The surface this nanobody covers is a helix on its target, along with the loop leading into it and a nearby hydrophobic patch. The target is a DUF4242 domain-containing protein from Actinomycetes, possibly just one domain of it. Every structure and outcome here is a computed prediction, untested by experiment.

Target: MYLAIVTLVPGAATPRQPIDEQVLVDVLWTRVTPTDRIEHISTAVSADVIELGFYVHAENRREADRAARSIGDRACGTVPVLREWRPAPGARDQ

Starting nanobody: DVQLQASGGGSVQAGGSLRLSCVASQNIQTFLAMGWYRQVPGSQRERVALIGDDNTAYAGSVEGRFTISRDNAKNSIYLQMNNLKPEDSAVYYCRALLTTSYWGQGTQVTVSS

Predicted structure:
């Protein structure tokens, strides 16, 4: 099992309506699929950064990071309050 | 303001079934998600089942026994609870999720052995 973190950064016109961290966790559960193999979700919300933590049942770290990035992209595309956010590029040591 | 009305609770023997209903005062397609939570006295409310546009999610303790569904025309979600166990006894709450959340009044479920 791997912890994969997706960091979201604001776009040009970031909304000023914060989302509750616990509400976001629950919304994200409705955006993952069984094939994502997610065991646990955590979130941290600040003015400049949203961090999404996914505990992934994957074969290796690279697969876990890809699954988490895919979920982050999907969340930004399908969750209206996240529409003006985008995933930051992944770090090389992930 | 969002109002949620939960119903369908009651008393049943272990192995029985119940169906909970929750009616919203507005179009439920405007929410990010809806769900059912439960609470026993002295504990925090725990997530039971969630439904979004395309996906559902269940707590491990109820997976395979409970089914959440929604009916957009009736502004309602449902929880079909099968093979009930005494540990399922709780007050069940409906919840709607936006940037914050809205809670319905609870409905009591009591499962006797």
């Amino acid at each position: 099992m791997y912890l994969a973190i997706v960091t979201l950064v604001p776009g040009a016109a970031t909304p000023r309506q914060p989302i509750d961290e616990q509400v976001l966790v629950d919304v994200l559960w409705t955006r993952v699929t069984p094939t994502d193999r997610i065991e646990h979700i955590s979130t941290a919300v600040s003015a400049d950064v949203i961090e999404l933590g996914f505990y992934v049942h994957a074969e290796n770290r690279r697969e876990a990071d890809r699954a988490a990035r895919s979920i982050g992209d999907r969340a930004c595309g399908t969750v209206p309050v996240l529409r003006e956010w985008r995933p930051a590029p992944g770090a090389r040591d992930q | 303001d969002v109002q949620l009305q939960a119903s369908g609770g009651g008393s049943v023997q272990a192995g029985g079934s119940l169906r909970l209903s929750c009616v919203a005062s507005q179009n439920i397609q405007t929410f990010l998600a809806m769900g059912w939570y439960r609470q026993v006295p002295g504990s925090q409310r725990e997530r039971v089942a969630l439904i979004g546009d395309d996906n559902t999610a269940y707590a491990g303790s109820v997976e395979g026994r409970f089914t959440i569904s929604r009916d957009n025309a009736k502004n309602s979600i449902y929880l079909q609870m099968n093979n009930l166990k005494p540990e399922d006894s709780a007050v069940y709450y409906c919840r709607a999720l936006l940037t914050t959340s809205y809670w319905g009044q609870g409905t009591q479920v009591t499962v006797s052995s």

Numbering runs sequentially along each chain, not by an antibody scheme. The target's helix presents Val23, Asp26, Val27, Trp29, Thr30 and Arg31, with Asp20 in the preceding loop and Val79, Pro80 and Val81 in the patch. At the start, the binder's Tyr37, Arg47 and Arg95 surround Asp26, while its Leu32 lies against Val27, Val79 and Pro80 and makes a backbone hydrogen bond to Arg31. Each mutant is built on the running best, initially this design, and compared with it.

The binder's Ser101, in CDR3, only grazes the target's Val23. Does aspartate in place of Ser101 raise, lower or preserve predicted binding?

Prediction: Lowers it sharply. The mutant has no reliable placement on the target. A negative charge may be unwelcome on a surface that already carries Asp20 and Asp26.

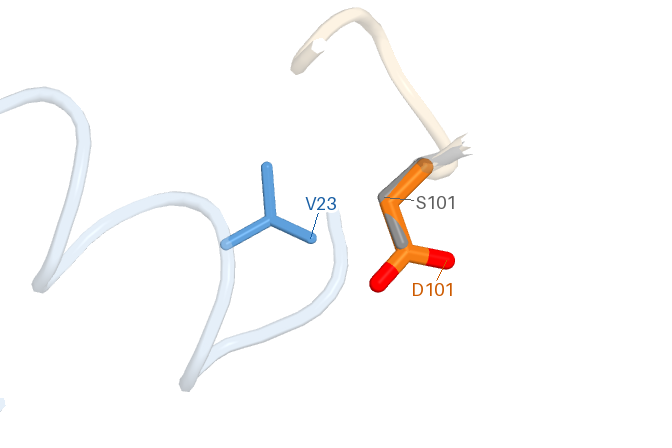
Aspartate in place of Ser101 near the target's Val23, with the old side chain gray, the new one orange and target residues blue. These views use one predicted model apiece and draw its polar contacts as dashes; the text counts only contacts that most of the models share.

Also in CDR3, Leu97 rests on the target's Val23, Asp26 and Val27, and Leu98 brushes Ile19 and Val23. Is proline in place of Leu97, with tryptophan in place of Leu98, a predicted upgrade over the running best?

Prediction: No, it's a large downgrade, with no convincing complex. Proline could distort the loop and tryptophan could crowd it, but their effects cannot be separated.

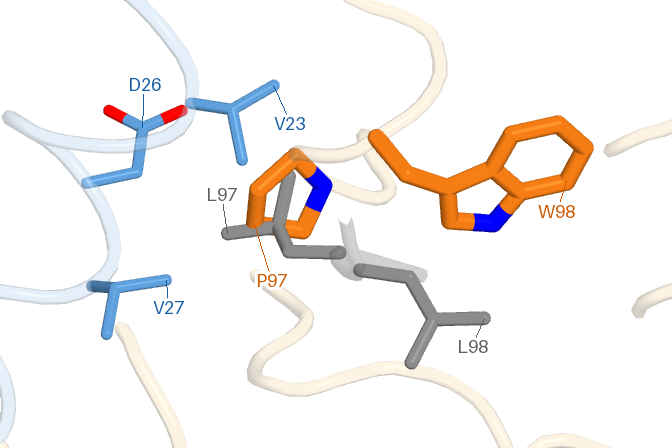
Proline in place of Leu97 and tryptophan in place of Leu98, with the target's Val23, Asp26 and Val27.

The binder's Thr99 forms a backbone-to-backbone hydrogen bond with the target's Asp20. Would phenylalanine in place of Thr99 make a stronger or a weaker candidate?

Prediction: Weaker, it seems. The hydrogen bond survives and the ring reaches the target's Gln17, so these contacts do not explain the decline.

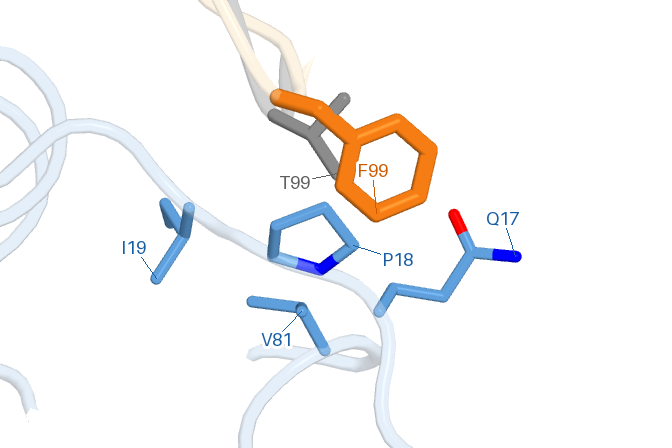
Phenylalanine in place of Thr99, with the target's Gln17, Pro18, Ile19 and Val81.

Next along CDR3, Thr100 makes only glancing contact with the target's Val23. Does valine in place of Thr100 raise, lower or preserve predicted binding?

Prediction: Lowers it. Valine meets Val23 just as lightly. The side chains are similar in shape, so threonine's hydroxyl may suit this largely unburied position better than a methyl group.

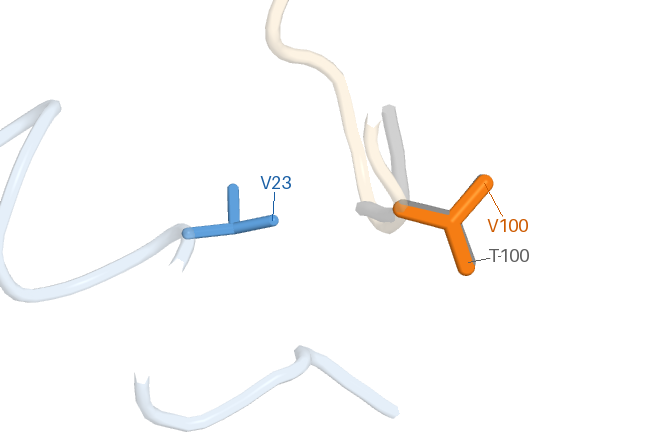
Valine in place of Thr100 beside the target's Val23.

Leu50, in CDR2, sits against the target's Asp26 and Thr30, while Ser101 skims Val23. Is tyrosine in place of Leu50, with isoleucine in place of Ser101, a predicted upgrade?

Prediction: No, it's a steep downgrade, and the binder finds no dependable position. Tyrosine may be too large for the space against the helix, though isoleucine could also be responsible.

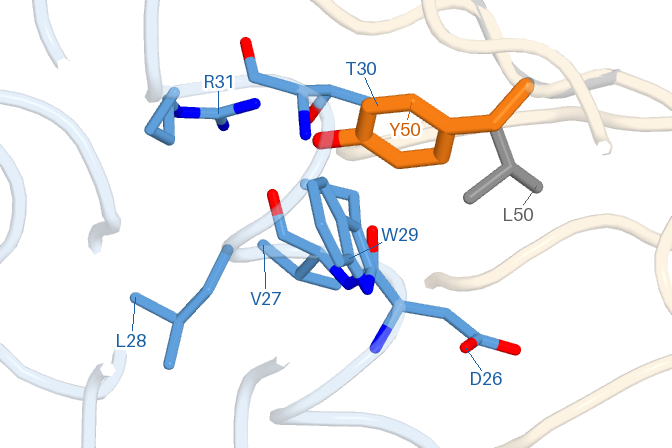
Tyrosine in place of Leu50, with the mutant laid onto the earlier design's pose beside target residues Asp26 to Arg31.

The binder's own Thr30, in CDR1, has no steady target contact, whereas Leu97 touches the target's Val23, Asp26 and Val27. Would serine in place of Thr30, with methionine in place of Leu97, make a stronger or a weaker candidate?

Prediction: Stronger, it seems, and this becomes the running best. Met97 lies on Val23 and Val27, and the binder's Ala33 now meets Val27 too. Flexible methionine may let the binder settle closer to the valines. Ser30 has no steady contact either, but an indirect contribution remains possible.

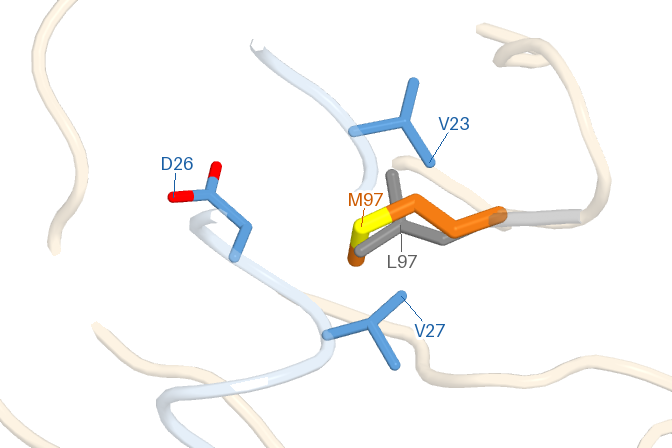
Methionine in place of Leu97, with the target's Val23, Asp26 and Val27.

Gly52, in CDR2, is at the fringe of the target's Thr30 and Arg31. Does leucine in place of Gly52 raise, lower or preserve predicted binding?

Prediction: Lowers it greatly. Leucine presses on both residues, the binder's Asn55 reaches Arg31, and Leu32 reaches Val81. However, Leu32 loses Val79 and its hydrogen bond to Arg31, and Ala33 leaves Val27. This branched side chain seems to win contacts at the cost of unseating CDR1.

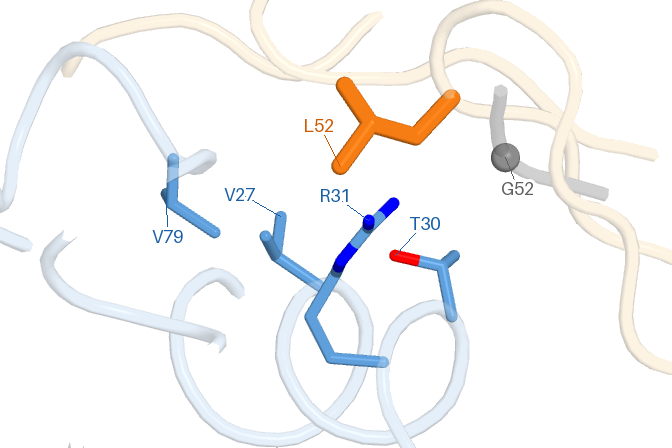
Leucine in place of Gly52, with the target's Val27, Thr30, Arg31 and Val79.

The binder's Ala57, in CDR2, touches the target's Trp29. Is lysine in place of Ala57 a predicted upgrade over the running best?

Prediction: Yes, it's an upgrade, and it is carried forward. Lys57 keeps the Trp29 contact, while the binder's Arg47 gives up its own contact with that ring. Lysine's long chain and positive tip plausibly suit an aromatic face on an acidic helix.

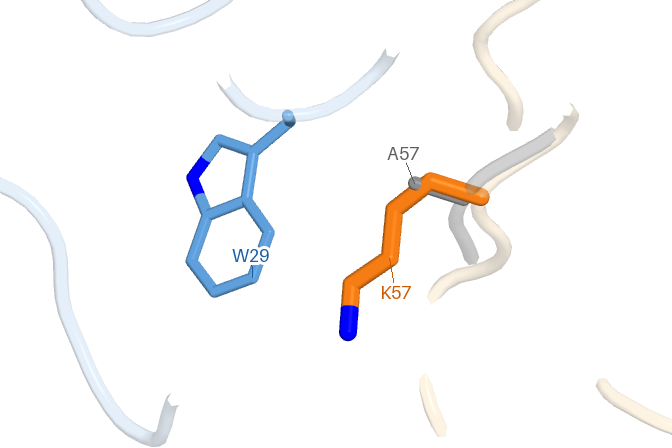
Lysine in place of Ala57 against the target's Trp29.

Gly52 still just brushes the target's Thr30 and Arg31, as Leu98 does Ile19 and Val23. Would lysine in place of Gly52, with tyrosine in place of Leu98, make a stronger or a weaker candidate?

Prediction: Stronger, it seems, so both join the running best. Lys52 rests on the target's Thr30 and Tyr98 on Val81, although the binder's Asn55 and Met97 ease away from Thr30 and Asp26, respectively. Slender lysine apparently fits without disturbing CDR1, and tyrosine extends onto the hydrophobic patch. Either or both could account for the gain.

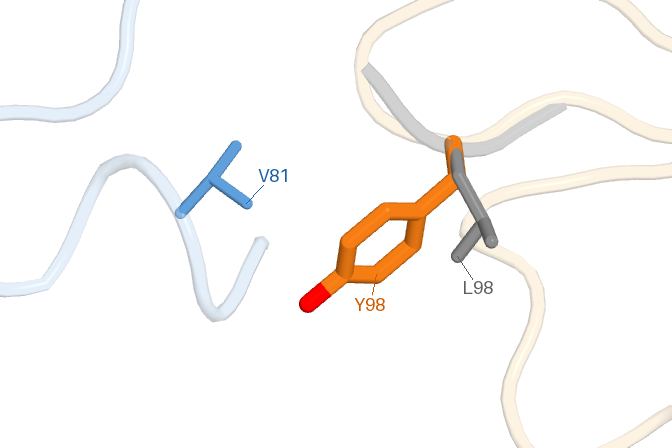
Tyrosine in place of Leu98 beside the target's Val81.

With Lys52 on the target's Thr30 and Tyr98 on Val81, does threonine in place of Lys52, with leucine in place of Tyr98, raise, lower or preserve predicted binding?

Prediction: Lowers it considerably. Thr52 still touches Thr30 and Arg47 regains Trp29, but Leu98 returns to skimming Ile19 and Val23. CDR1 loses the same contacts with Arg31, Val79 and Val27 as it did with leucine at 52. That echo suggests a branched residue fits poorly there, though losing tyrosine may also matter.

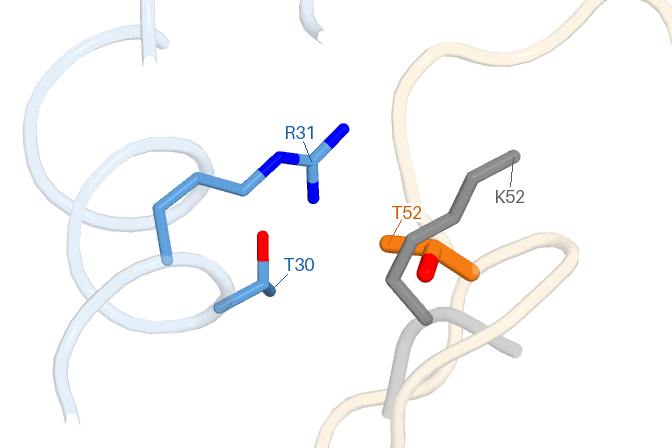
Threonine in place of Lys52, with the target's Thr30 and Arg31.

Ala33, in CDR1, nestles against the target's Val27. Is glutamate in place of Ala33 a predicted upgrade?

Prediction: No, it's a major downgrade, with no trustworthy docking. Glutamate probably forces a larger, charged group against a hydrophobic residue, close to the like charge of the target's Asp26.

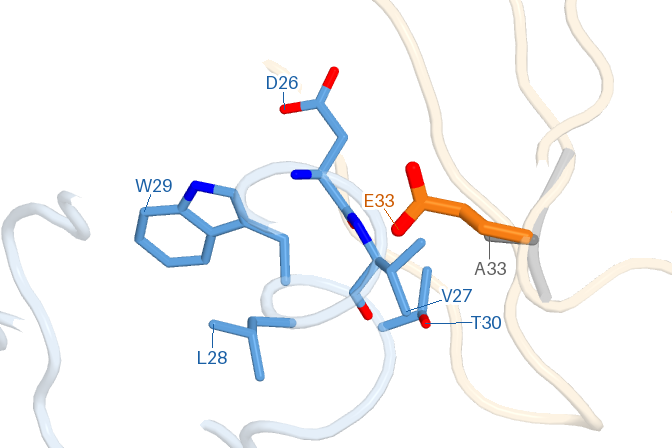
Glutamate in place of Ala33, with the mutant laid onto the earlier design's pose beside target residues Asp26 to Thr30.

The binder's Thr99 bonds through its backbone to the target's Asp20, and Ser101 lightly touches Val23. Would tyrosine in place of Thr99, with aspartate in place of Ser101, make a stronger or a weaker candidate?

Prediction: Much weaker, it seems, and the placement is unreliable. Asp101 did similar harm alone and may be explanation enough, though the earlier aromatic residue at 99 also fared worse than threonine.

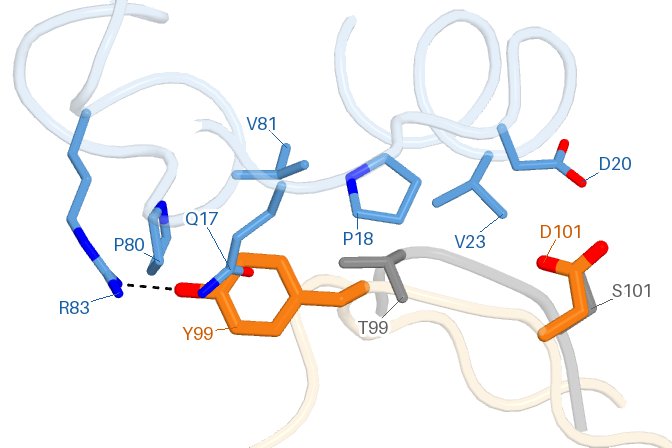
Tyrosine in place of Thr99 and aspartate in place of Ser101, with target residues including Asp20, Val23 and Val81.

In the running best, Leu50 lies across the target's Asp26, Trp29 and Thr30. Does arginine in place of Leu50 raise, lower or preserve predicted binding?

Prediction: Lowers it sharply. The binder docks differently, with Arg50 touching the target's Ile5, forming a salt bridge with Glu51 and hydrogen bonding to the backbone of Gln94. The original site probably needs something compact and nonpolar here, despite the nearby acid.

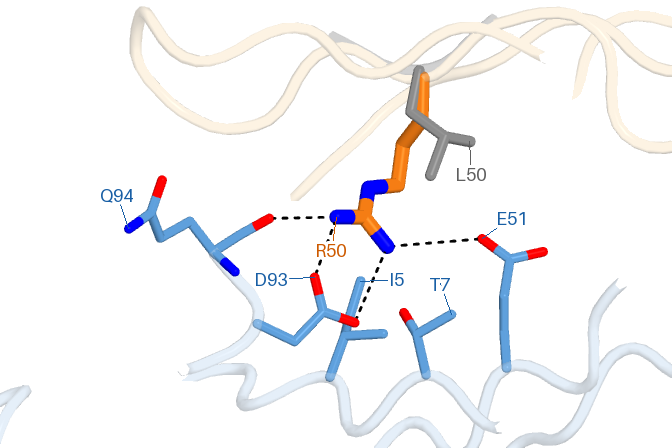
Arginine in place of Leu50, with the old binder laid onto the new pose near the target's Ile5, Glu51 and Gln94.

The binder's Lys52 leans on the target's Thr30, and Thr100 grazes Asp20 and Val23. Is tyrosine in place of Lys52, with tryptophan in place of Thr100, a predicted upgrade?

Prediction: No, it's a large downgrade, and no clear arrangement emerges. Either ring might crowd the interface.

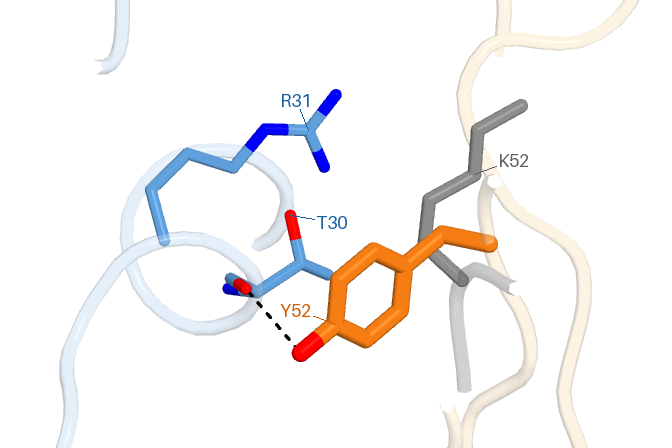
Tyrosine in place of Lys52, with the target's Thr30 and Arg31.

Arg95, in CDR3, forms a salt bridge with the target's Asp26, while Lys52 contacts Thr30. Would tryptophan in place of Lys52, with lysine in place of Arg95, make a stronger or a weaker candidate?

Prediction: Far weaker, it seems. Lys95 keeps the salt bridge and Trp52 touches Thr30. The binder's Arg47 gains Trp29, Met97 gains Asp26, and Lys57 bonds to the backbone of Val32. Yet CDR1 again loses its hold on Arg31, Val79 and Val27, a pattern that suggests trouble at position 52.

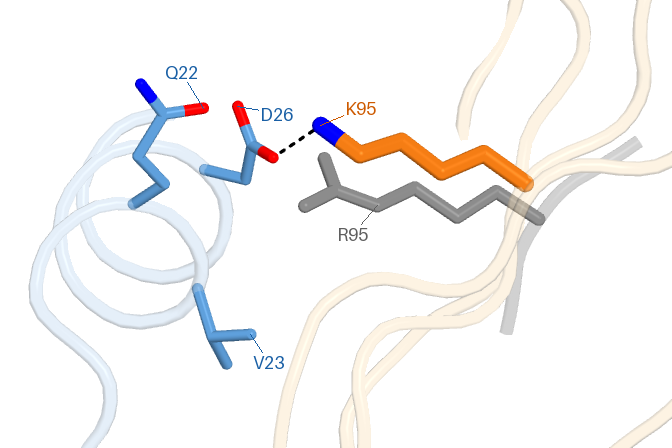
Lysine in place of Arg95, with the target's Gln22, Val23 and Asp26.

Starting again from Lys52 on the target's Thr30, does tryptophan in place of Lys52 alone raise, lower or preserve predicted binding?

Prediction: Lowers it greatly. Trp52 retains Thr30, Leu32 reaches Val81, and Lys57 bonds to the backbone of the target's Trp29 and Val32. But Leu32 loses its bond to Arg31, Ala33 leaves Val27, and Leu50 leaves Asp26, as though the ring shifts the binder along the helix. Tryptophan is thus enough to cause a large decline, leaving the effect of Lys95 unresolved.

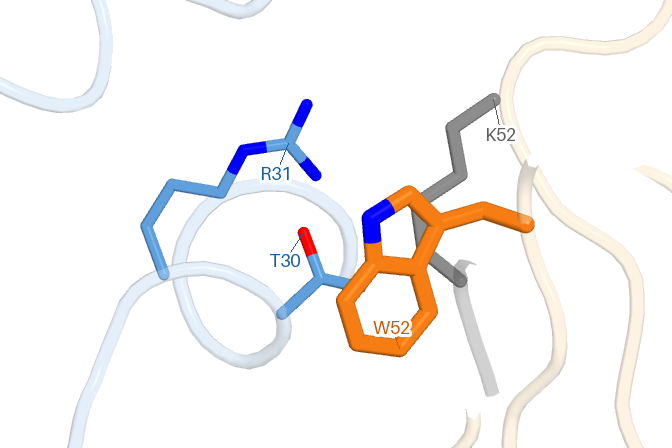
Tryptophan in place of Lys52, with the target's Thr30 and Arg31.

The best design overall carries Ser30, Lys52, Lys57, Met97 and Tyr98. It is predicted to bind far better than the starting nanobody, and its interface is modelled with confidence.

Final nanobody: DVQLQASGGGSVQAGGSLRLSCVASQNIQSFLAMGWYRQVPGSQRERVALIKDDNTKYAGSVEGRFTISRDNAKNSIYLQMNNLKPEDSAVYYCRAMYTTSYWGQGTQVTVSS

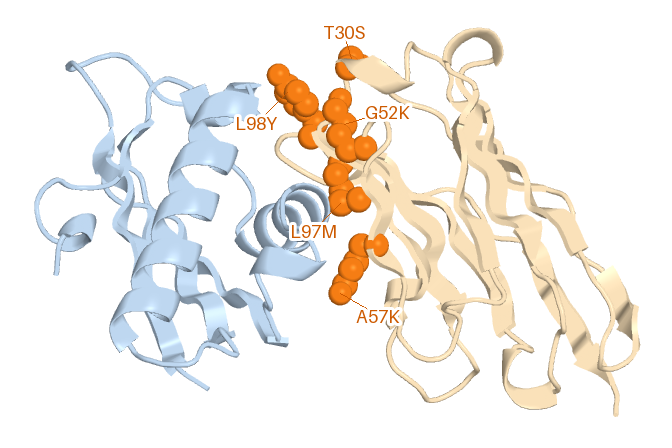
The whole final complex, with the target pale blue, the binder pale orange and side chains that differ from the start as orange spheres.

For this target, the predictions favor a binder that surrounds Asp26 with hydrogen-bonding and positive groups, here Tyr37, Arg47 and Arg95, and covers the hydrophobic surface closely. That means Leu32 on Val27, Val79 and Pro80, a small Ala33 on Val27, a flexible Met97 on Val23 and Val27, Tyr98 on Val81, and a compact Leu50 against the helix. Long, unbranched lysines suit positions 52 and 57, over the target's Thr30 and Trp29. Hydrogen bonds from the binder's Leu32 to Arg31, Asn55 to the backbone of Thr30, and Thr99 to the backbone of Asp20 complete the interface.

The predictions also favor keeping positions 99 to 101 small, polar and uncharged. They disfavor acids at 33 and 101, arginine at 50, and branched or aromatic side chains at 52, where added contacts repeatedly come with a loss of CDR1's hold on Val27 and Arg31.